Biochemist: The target is a bacterial HicA family toxin from a type II toxin-antitoxin system, and the site spans parts of its helices and loops. The binder is an antibody Fv.

Target sequence: MSKFDKLVKRILDGQSISYKEAETLLKKMGFDLRIRGSHHVFSKPDHERNVSLKIRNQLLSYQIRLLQEVLKDHGY

Starting design: VH: QVQLVQSGAEVKKPGASVKVSCKAFGYTFTKNNIHWVRQAPGQGLEWVGWIKPKKGTTKYAQKFQGRVTMTRDTSISTAYMELSRLRSDDTAVYYCARMKYLKGHRVLDVWGQGTMVTVSS VL: DIQMTQSPSSVSASVGDRVTIACRASQDIDDFLNWYQQRPGKAPQLLIYAASSLHSGVPSRFSGSGSGTDFTLTINSLQPEDFATYYCQQNLNYPFTFGGGTKLEIK

Folding the sequences together gives this model.
């Protein structure tokens, strides 16, 4: 299992991850980062759902659920 | 069952426009991008562009920029591709296809039956 | 733009043969490679995604391999219904680009 696959599994299992891990995941999935104040907004042109995050050592539960939805949108 | 059904064959003269429709069945139309791909007789596949049905956002291959317009009507789950200033080398079968993600990969998993557009003088 | 090159352009083989079709990308596309099958007069159908993953309902005699720039589609034990043209397609970047196709003729 790759580092990417392990990270995907952690998110789908409901485990929290850091902002840095989320950034790595989203960039590898083809999202572009745009910074708007304290929010880091991830988007990609052919995908409807944006992801807005703040830098944290441990993302909040709703942010993990958002990432789960993004992963489901991508067939995970 | 998921299905895309396209409008019938068209014969056009050079300089005219054509508008091909693609009606979606069996899934939520606004959840997936619709791509258009063409195939000239005896030739390979060429990507034309996509439309995001929910917002109507489009992206076109550079070759078609300025001549192609993709639209949709979400109330009837239908996507459209209009190609203007037709030339004889626009003669092709035009396919619509649904894009889906499978394990992070973009695939065209369901295709319409194709619409033959013939451009002749 | 990423160019996709397929070889051979056509192949003639007998039922039961093993056939391989090559696809090369002009730059590293990791595993962002799909294969489509197009039977005469029909729309293309998704066969393989992520270079090696079989789409739902695809017979196990089909397999794909490769990563980076060099990819292979293999058909083990060729069947009459496999008479078709096969296209590779990169899905890493827009525009999506397809290989020129490989027409498989069954003797």
């Amino acid at each position: 299992m790759s580092k990417f696959d392990k990270l995907v599994k952690r998110i789908l299992d409901g485990q929290s991850i850091s902002y840095k891990e989320a950034e790595t995941l989203l960039k590898k999935m083809g999202f572009d980062l745009r910074i708007r104040g304290s929010h880091h907004v991830f988007s990609k042109p052919d995908h409807e759902r944006n992801v807005s995050l703040k830098i944290r050592n441990q993302l909040l539960s709703y942010q993990i659920r958002l990432l789960q939805e993004v992963l489901k949108d991508h067939g995970y | 069952q998921v299905q895309l059904v396209q409008s019938g064959a068209e014969v056009k003269k050079p300089g005219a426009s054509v508008k091909v429709s693609c009606k979606a069945f069996g899934y939520t139309f606004t959840k997936n991008n619709i791509h258009w791909v063409r195939q000239a007789p005896g030739q390979g596949l060429e990507w034309v562009g996509w439309i995001k049905p929910k917002k109507g956002t489009t992206k076109y291959a550079q070759k078609f920029q300025g001549r192609v317009t993709m639209t949709r009507d979400t109330s009837i789950s239908t996507a459209y591709m209009e190609l203007s200033r037709l030339r004889s080398d626009d003669t092709a079968v035009y396919y619509c296809a649904r894009m889906k993600y499978l394990k992070g990969h973009r695939v065209l998993d369901v295709w319409g039956q194709g619409t033959m557009v013939t451009v002749s003088s | 733009d990423i160019q996709m090159t397929q070889s051979p352009s056509s192949v003639s083989a007998s039922v039961g043969d093993r056939v391989t079709i090559a696809c090369r990308a002009s730059q590293d596309i990791d595993d962002f490679l799909n294969w489509y099958q197009q039977r005469p007069g029909k729309a293309p159908q998704l066969l393989i995604y992520a270079a090696s993953s079989l789409h739902s309902g695809v017979p196990s005699r089909f397999s794909g391999s490769g990563s980076g720039t060099d990819f292979t589609l293999t058909i083990n034990s060729l069947q009459p219904e496999d008479f078709a043209t096969y296209y590779c397609q990169q899905n890493l970047n827009y525009p999506f680009t397809f290989g020129g196709g490989t027409k498989l003729e069954i003797k």

How should I read the comparisons?

Structural biologist: Both the structures and the changes in binding are computed, with nothing measured. Antibody residues carry VH or VL and are numbered sequentially along each chain; the others are the target's. Each design is compared with the working design, the best so far.

Biochemist: What does VH Y101→H do?

Structural biologist: The starting Fv has no reliable placement, so the tyrosine's partners are unknown. Predicted affinity is lower. The histidine version cannot be placed either, leaving the cause open.

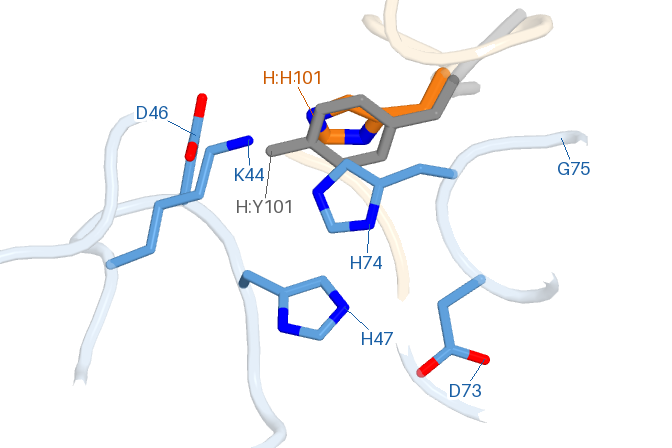
VH Y101→H near target K44, D46 and H74, with the old side chain gray, the new one orange and target residues blue. Throughout, dashed lines are the polar contacts of just the one model drawn; only those that persist from model to model count as bonds in the text.

Biochemist: And VH Y101→N with VL Y94→R?

Structural biologist: Neither tyrosine has assignable contacts. The calculation disfavors the pair, and the docking stays too uncertain to say why.

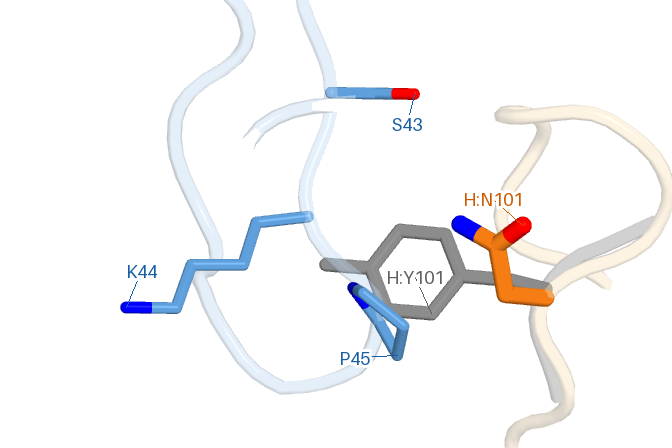
VH Y101→N near target S43, K44 and P45, with the old binder laid onto the new pose.

Biochemist: What about VH T30→S with VH K103→R?

Structural biologist: Again the old contacts are unknown. This pair is predicted to strengthen binding and becomes the working design. A defined pose emerges, with the backbone of VH R103 hydrogen bonding to Y76 and the H74 backbone, while VH S30 makes no lasting contact. That points toward the arginine, though neither substitution is tested alone.

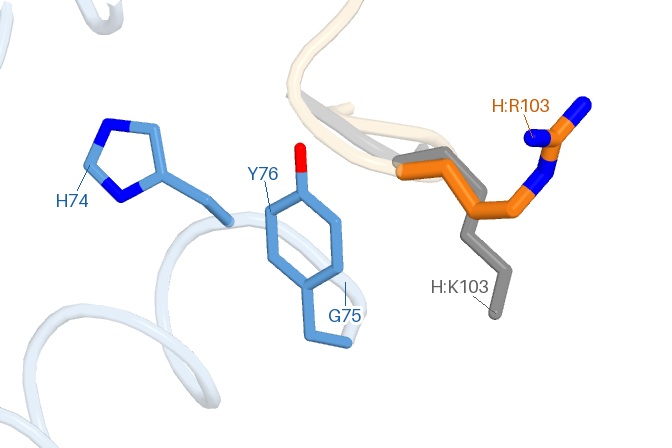
VH K103→R beside target H74, G75 and Y76.

Biochemist: From there, VH K55→Q with VH Y101→P?

Structural biologist: The lysine forms a salt bridge with E48; the tyrosine hydrogen bonds to K44 and D46 and rests against H74. Predicted affinity is far lower, and no dependable pose remains. Losing the charge, losing the tyrosine or constraining the loop with proline could each contribute.

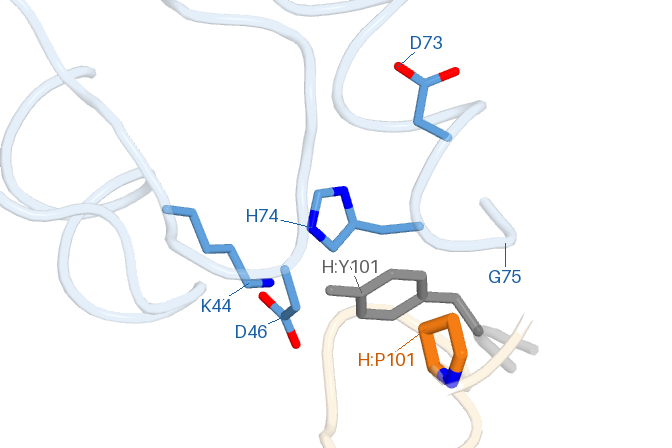
VH Y101→P near target K44, D46 and H74.

Biochemist: How does VL N93→D fare?

Structural biologist: The asparagine has no consistent partner. Predicted binding is essentially unchanged, so the working design keeps it. Aspartate finds no partner either, which probably explains the indifference, although VH R103 gains packing against Y76.

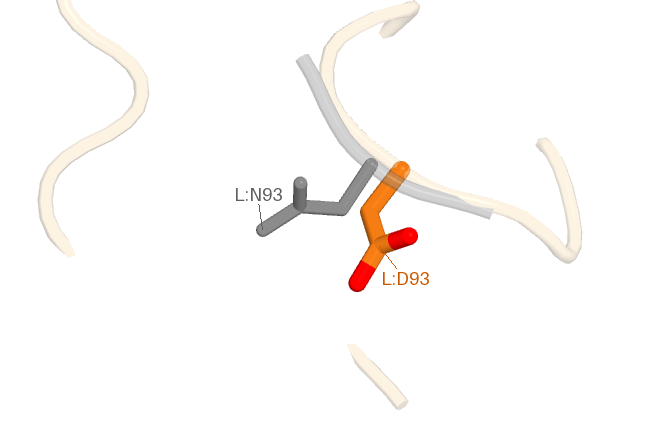
VL N93→D, with no target residue close enough to draw.

Biochemist: What happens with VH K52→P and VH G104→W?

Structural biologist: The lysine hydrogen bonds to the P45 backbone and lies against D46; the glycine shares a backbone hydrogen bond with H74. The calculation strongly disfavors this design and cannot settle its placement. Tryptophan may crowd a close backbone approach, but the proline could also be responsible.

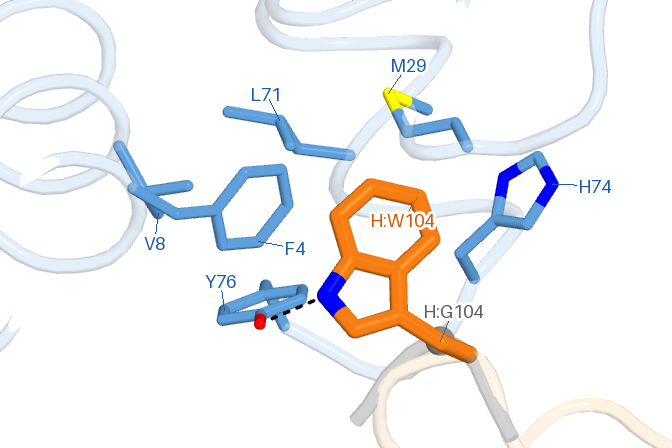
VH G104→W among target F4, M29, H74 and Y76.

Biochemist: And VH R106→K alone?

Structural biologist: The arginine makes a salt bridge with D46, close to the like charge of K44. Lysine is predicted to weaken binding, and the pose becomes uncertain. Since the charge is preserved, arginine's reach or broader hydrogen bonding group may matter.

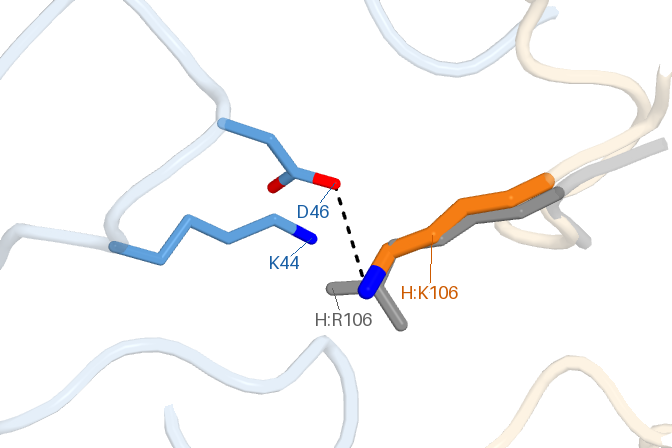
VH R106→K near target K44 and D46.

Biochemist: What of VH N32→H with VH G104→P?

Structural biologist: The asparagine has no regular contact, while the glycine bonds to H74 through its backbone. Predicted affinity falls sharply, with no trustworthy pose. Proline lacks an amide hydrogen and restricts the backbone, so it may spoil a loop shape that glycine allows; histidine's share is unknown.

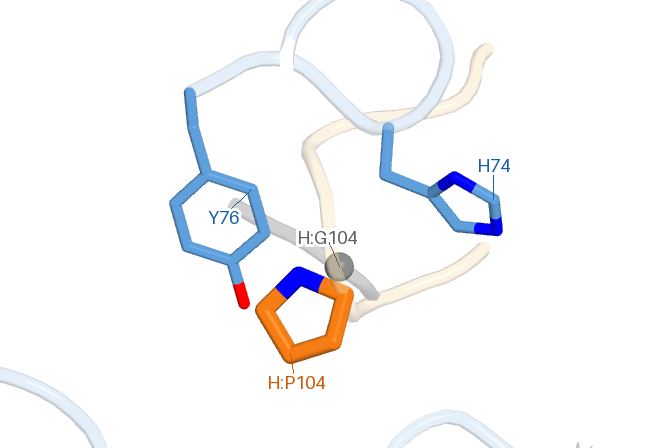
VH G104→P near target H74 and Y76, with the variant laid onto the earlier pose.

Biochemist: How about VH M99→Y?

Structural biologist: The methionine sits against D46. Tyrosine is heavily disfavored by the calculation. Its contacts cannot be assigned, but a rigid ring plausibly fits poorly where a flexible chain lies.

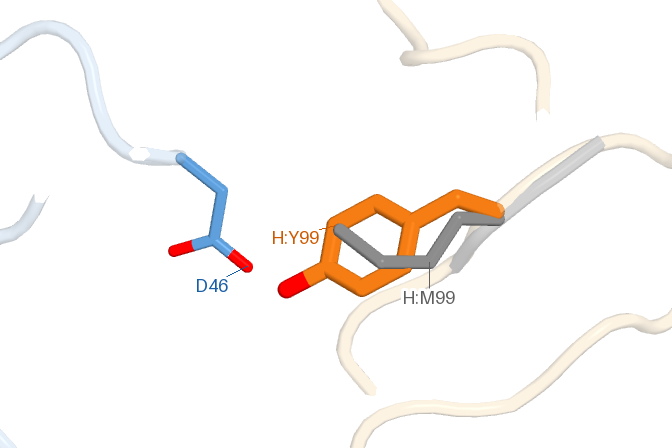
VH M99→Y beside target D46, with the variant laid onto the earlier pose.

Biochemist: And VH L102→I with VH R103→Y?

Structural biologist: The leucine only grazes H74; the arginine's backbone bonds to H74 and Y76. Together the substitutions are predicted to weaken binding greatly, leaving the placement unresolved. Either could reshape this stretch of CDR-H3, the third VH binding loop.

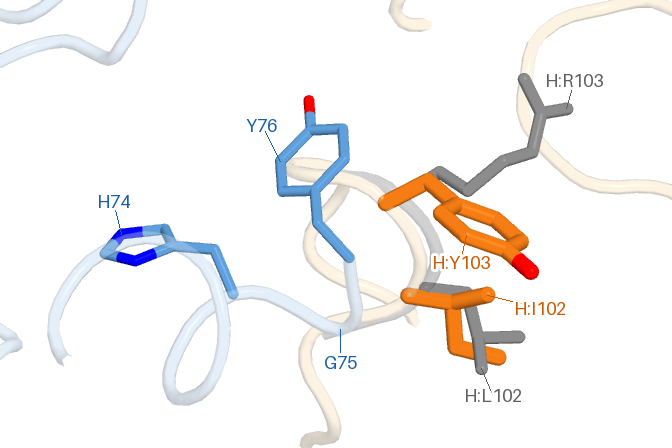
VH L102→I and VH R103→Y near target H74, G75 and Y76, with the variant laid onto the earlier pose.

Biochemist: What does VH R103→S do by itself?

Structural biologist: The same backbone bonds are at stake, and predicted affinity is much lower. No clear pose survives. Serine has the same backbone atoms, so those bonds alone don't explain it. Arginine's length or charge may help position the loop.

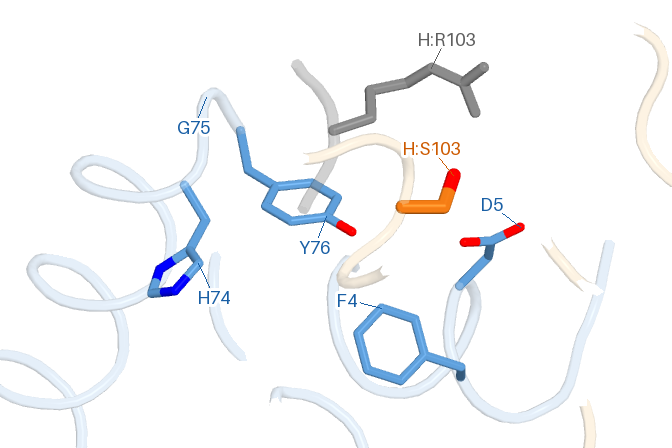
VH R103→S near target H74, G75 and Y76.

Biochemist: And VH Y101→L with VH R103→T?

Structural biologist: The tyrosine engages K44, D46 and H74, and the arginine H74 and Y76. This design is strongly disfavored by the calculation and has no convincing placement. Leucine cannot supply tyrosine's hydroxyl, and threonine is short and neutral like serine, so both may cost something.

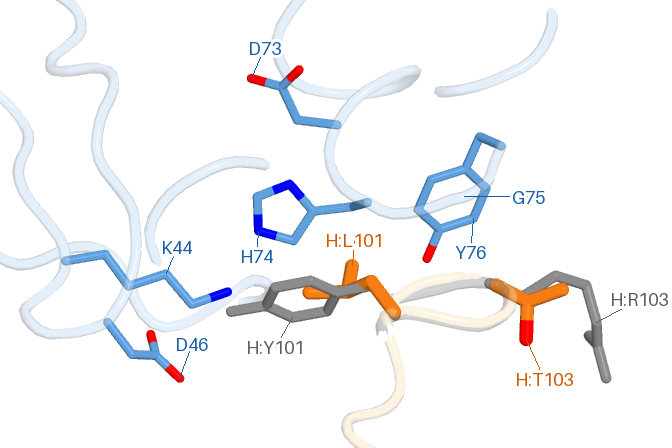
VH Y101→L and VH R103→T near target K44, D46, H74 and Y76, with the variant laid onto the earlier pose.

Biochemist: What about VH W50→H with VH G104→F?

Structural biologist: The tryptophan presses against P45 and D46, and the glycine meets the H74 backbone. Predicted affinity is far lower, with the docking uncertain. A smaller ring may lose packing, and phenylalanine may crowd the loop. All three replacements of this glycine accompany another substitution, so its importance remains an inference.

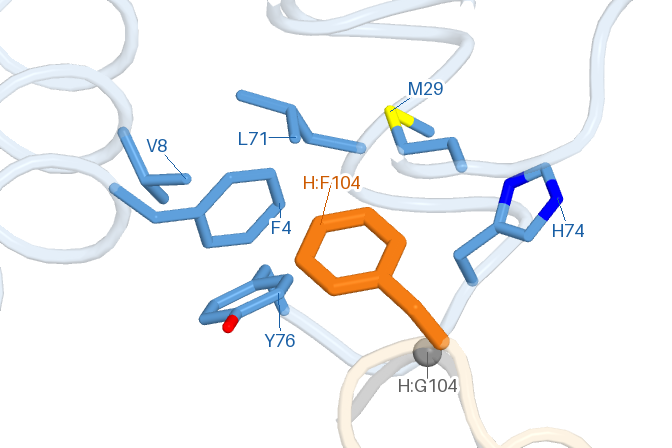
VH G104→F among target F4, M29, H74 and Y76.

Biochemist: How do VH K52→A and VL Y94→N fare?

Structural biologist: The lysine contacts the P45 backbone and D46, while the tyrosine both hydrogen bonds to D46 and leans on it. The calculation favors the pair, which joins the working design. VH A52 nestles against E48, and the backbones of VH K54 and VH K55 gain hydrogen bonds to E48. VL N94 has no persistent contact, and VH Y101 loses its bond to D46. Alanine may let its loop approach E48, offsetting those losses, but the credit cannot be divided.

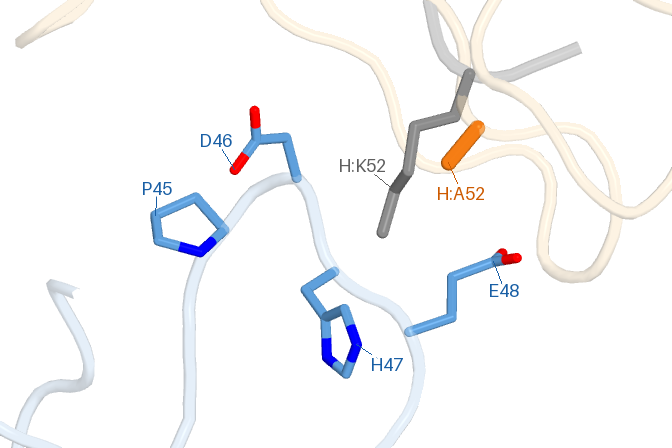
VH K52→A near target P45, D46 and E48.

Biochemist: And VL D31→N?

Structural biologist: The aspartate has no stable contact. Asparagine is predicted to strengthen binding greatly and is carried forward. It hydrogen bonds to S2 and D5 and fits against S2. The pose shifts: VH K54 gains a salt bridge with E48, VH T57 packs against P45, and VH R103 against Y76. Meanwhile VH N33 loses its bond to the D46 backbone, VH W50 its packing with D46, and VH A52 its packing with E48. A neutral amide probably relieves repulsion from D5 while adding a hydrogen bond donor.

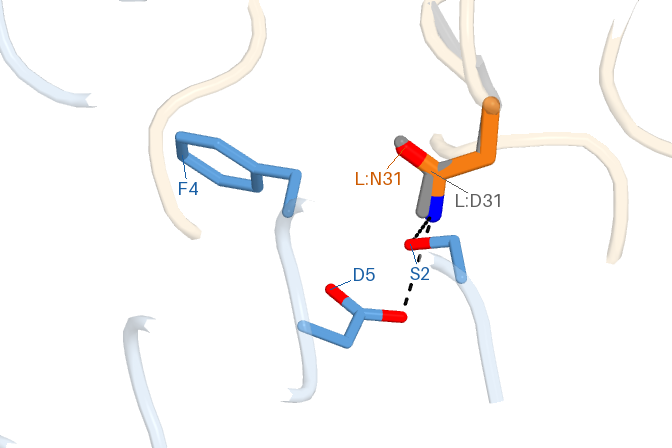
VL D31→N near target S2, F4 and D5, with the old binder laid onto the new pose.

Biochemist: What does VH N33→R do?

Structural biologist: The asparagine hydrogen bonds to the D46 side chain. Predicted affinity is higher with arginine, so the working design takes it. It lies along D46 and forms a salt bridge, a charge pairing that likely explains the gain. VH Y101 adds packing with D46 and VH R106 with M29, while a VH R103 backbone bond moves from G75 to H74.

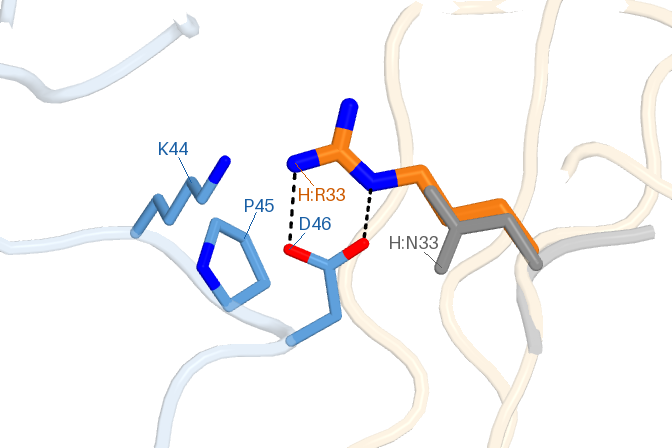
VH N33→R near target K44, P45 and D46.

Biochemist: Which design comes out best overall?

Structural biologist: That one, carrying VH T30→S, VH N33→R, VH K52→A, VH K103→R, VL D31→N and VL Y94→N. Its predicted affinity is far higher than the starting design's, and its interface is confidently modelled.

Final design: VH: QVQLVQSGAEVKKPGASVKVSCKAFGYTFSKNRIHWVRQAPGQGLEWVGWIAPKKGTTKYAQKFQGRVTMTRDTSISTAYMELSRLRSDDTAVYYCARMKYLRGHRVLDVWGQGTMVTVSS VL: DIQMTQSPSSVSASVGDRVTIACRASQDIDNFLNWYQQRPGKAPQLLIYAASSLHSGVPSRFSGSGSGTDFTLTINSLQPEDFATYYCQQNLNNPFTFGGGTKLEIK

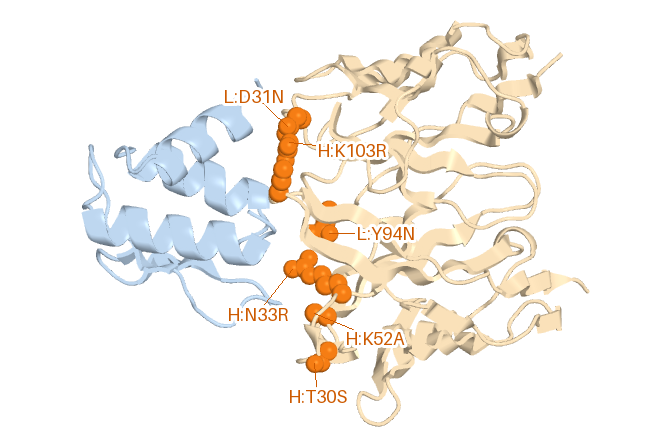
The final complex, with the target pale blue, the binder pale orange and side chains that differ from the start as orange spheres.

Biochemist: So what does this target want from a binder?

Structural biologist: The predictions favor positive charges facing its acidic loop, VH R33 at D46 and VH K54 at E48, with VH W50 and VH T57 covering P45. In CDR-H3 they favor tyrosine at VH 101 for K44, D46 and H74, and arginine at VH 103 and probably glycine at VH 104 for the backbone approach to H74. VH R106 ends up at M29 and the K28 backbone.

Near S2 and D5, they favor a neutral amide at VL 31. Acids suit the spots facing lysines, VL D28 with K3 and VL D30 with K28, while hydrophobic VL F32 covers F4 and joins VL L92 against K28.

The calculation argues against an acid at VL 31, serine at VH 103, lysine at VH 106, tyrosine at VH 99 and histidine at VH 101. On the evidence of paired substitutions only, it also disfavors the other replacements tried at VH 101, and bulk or proline at VH 104.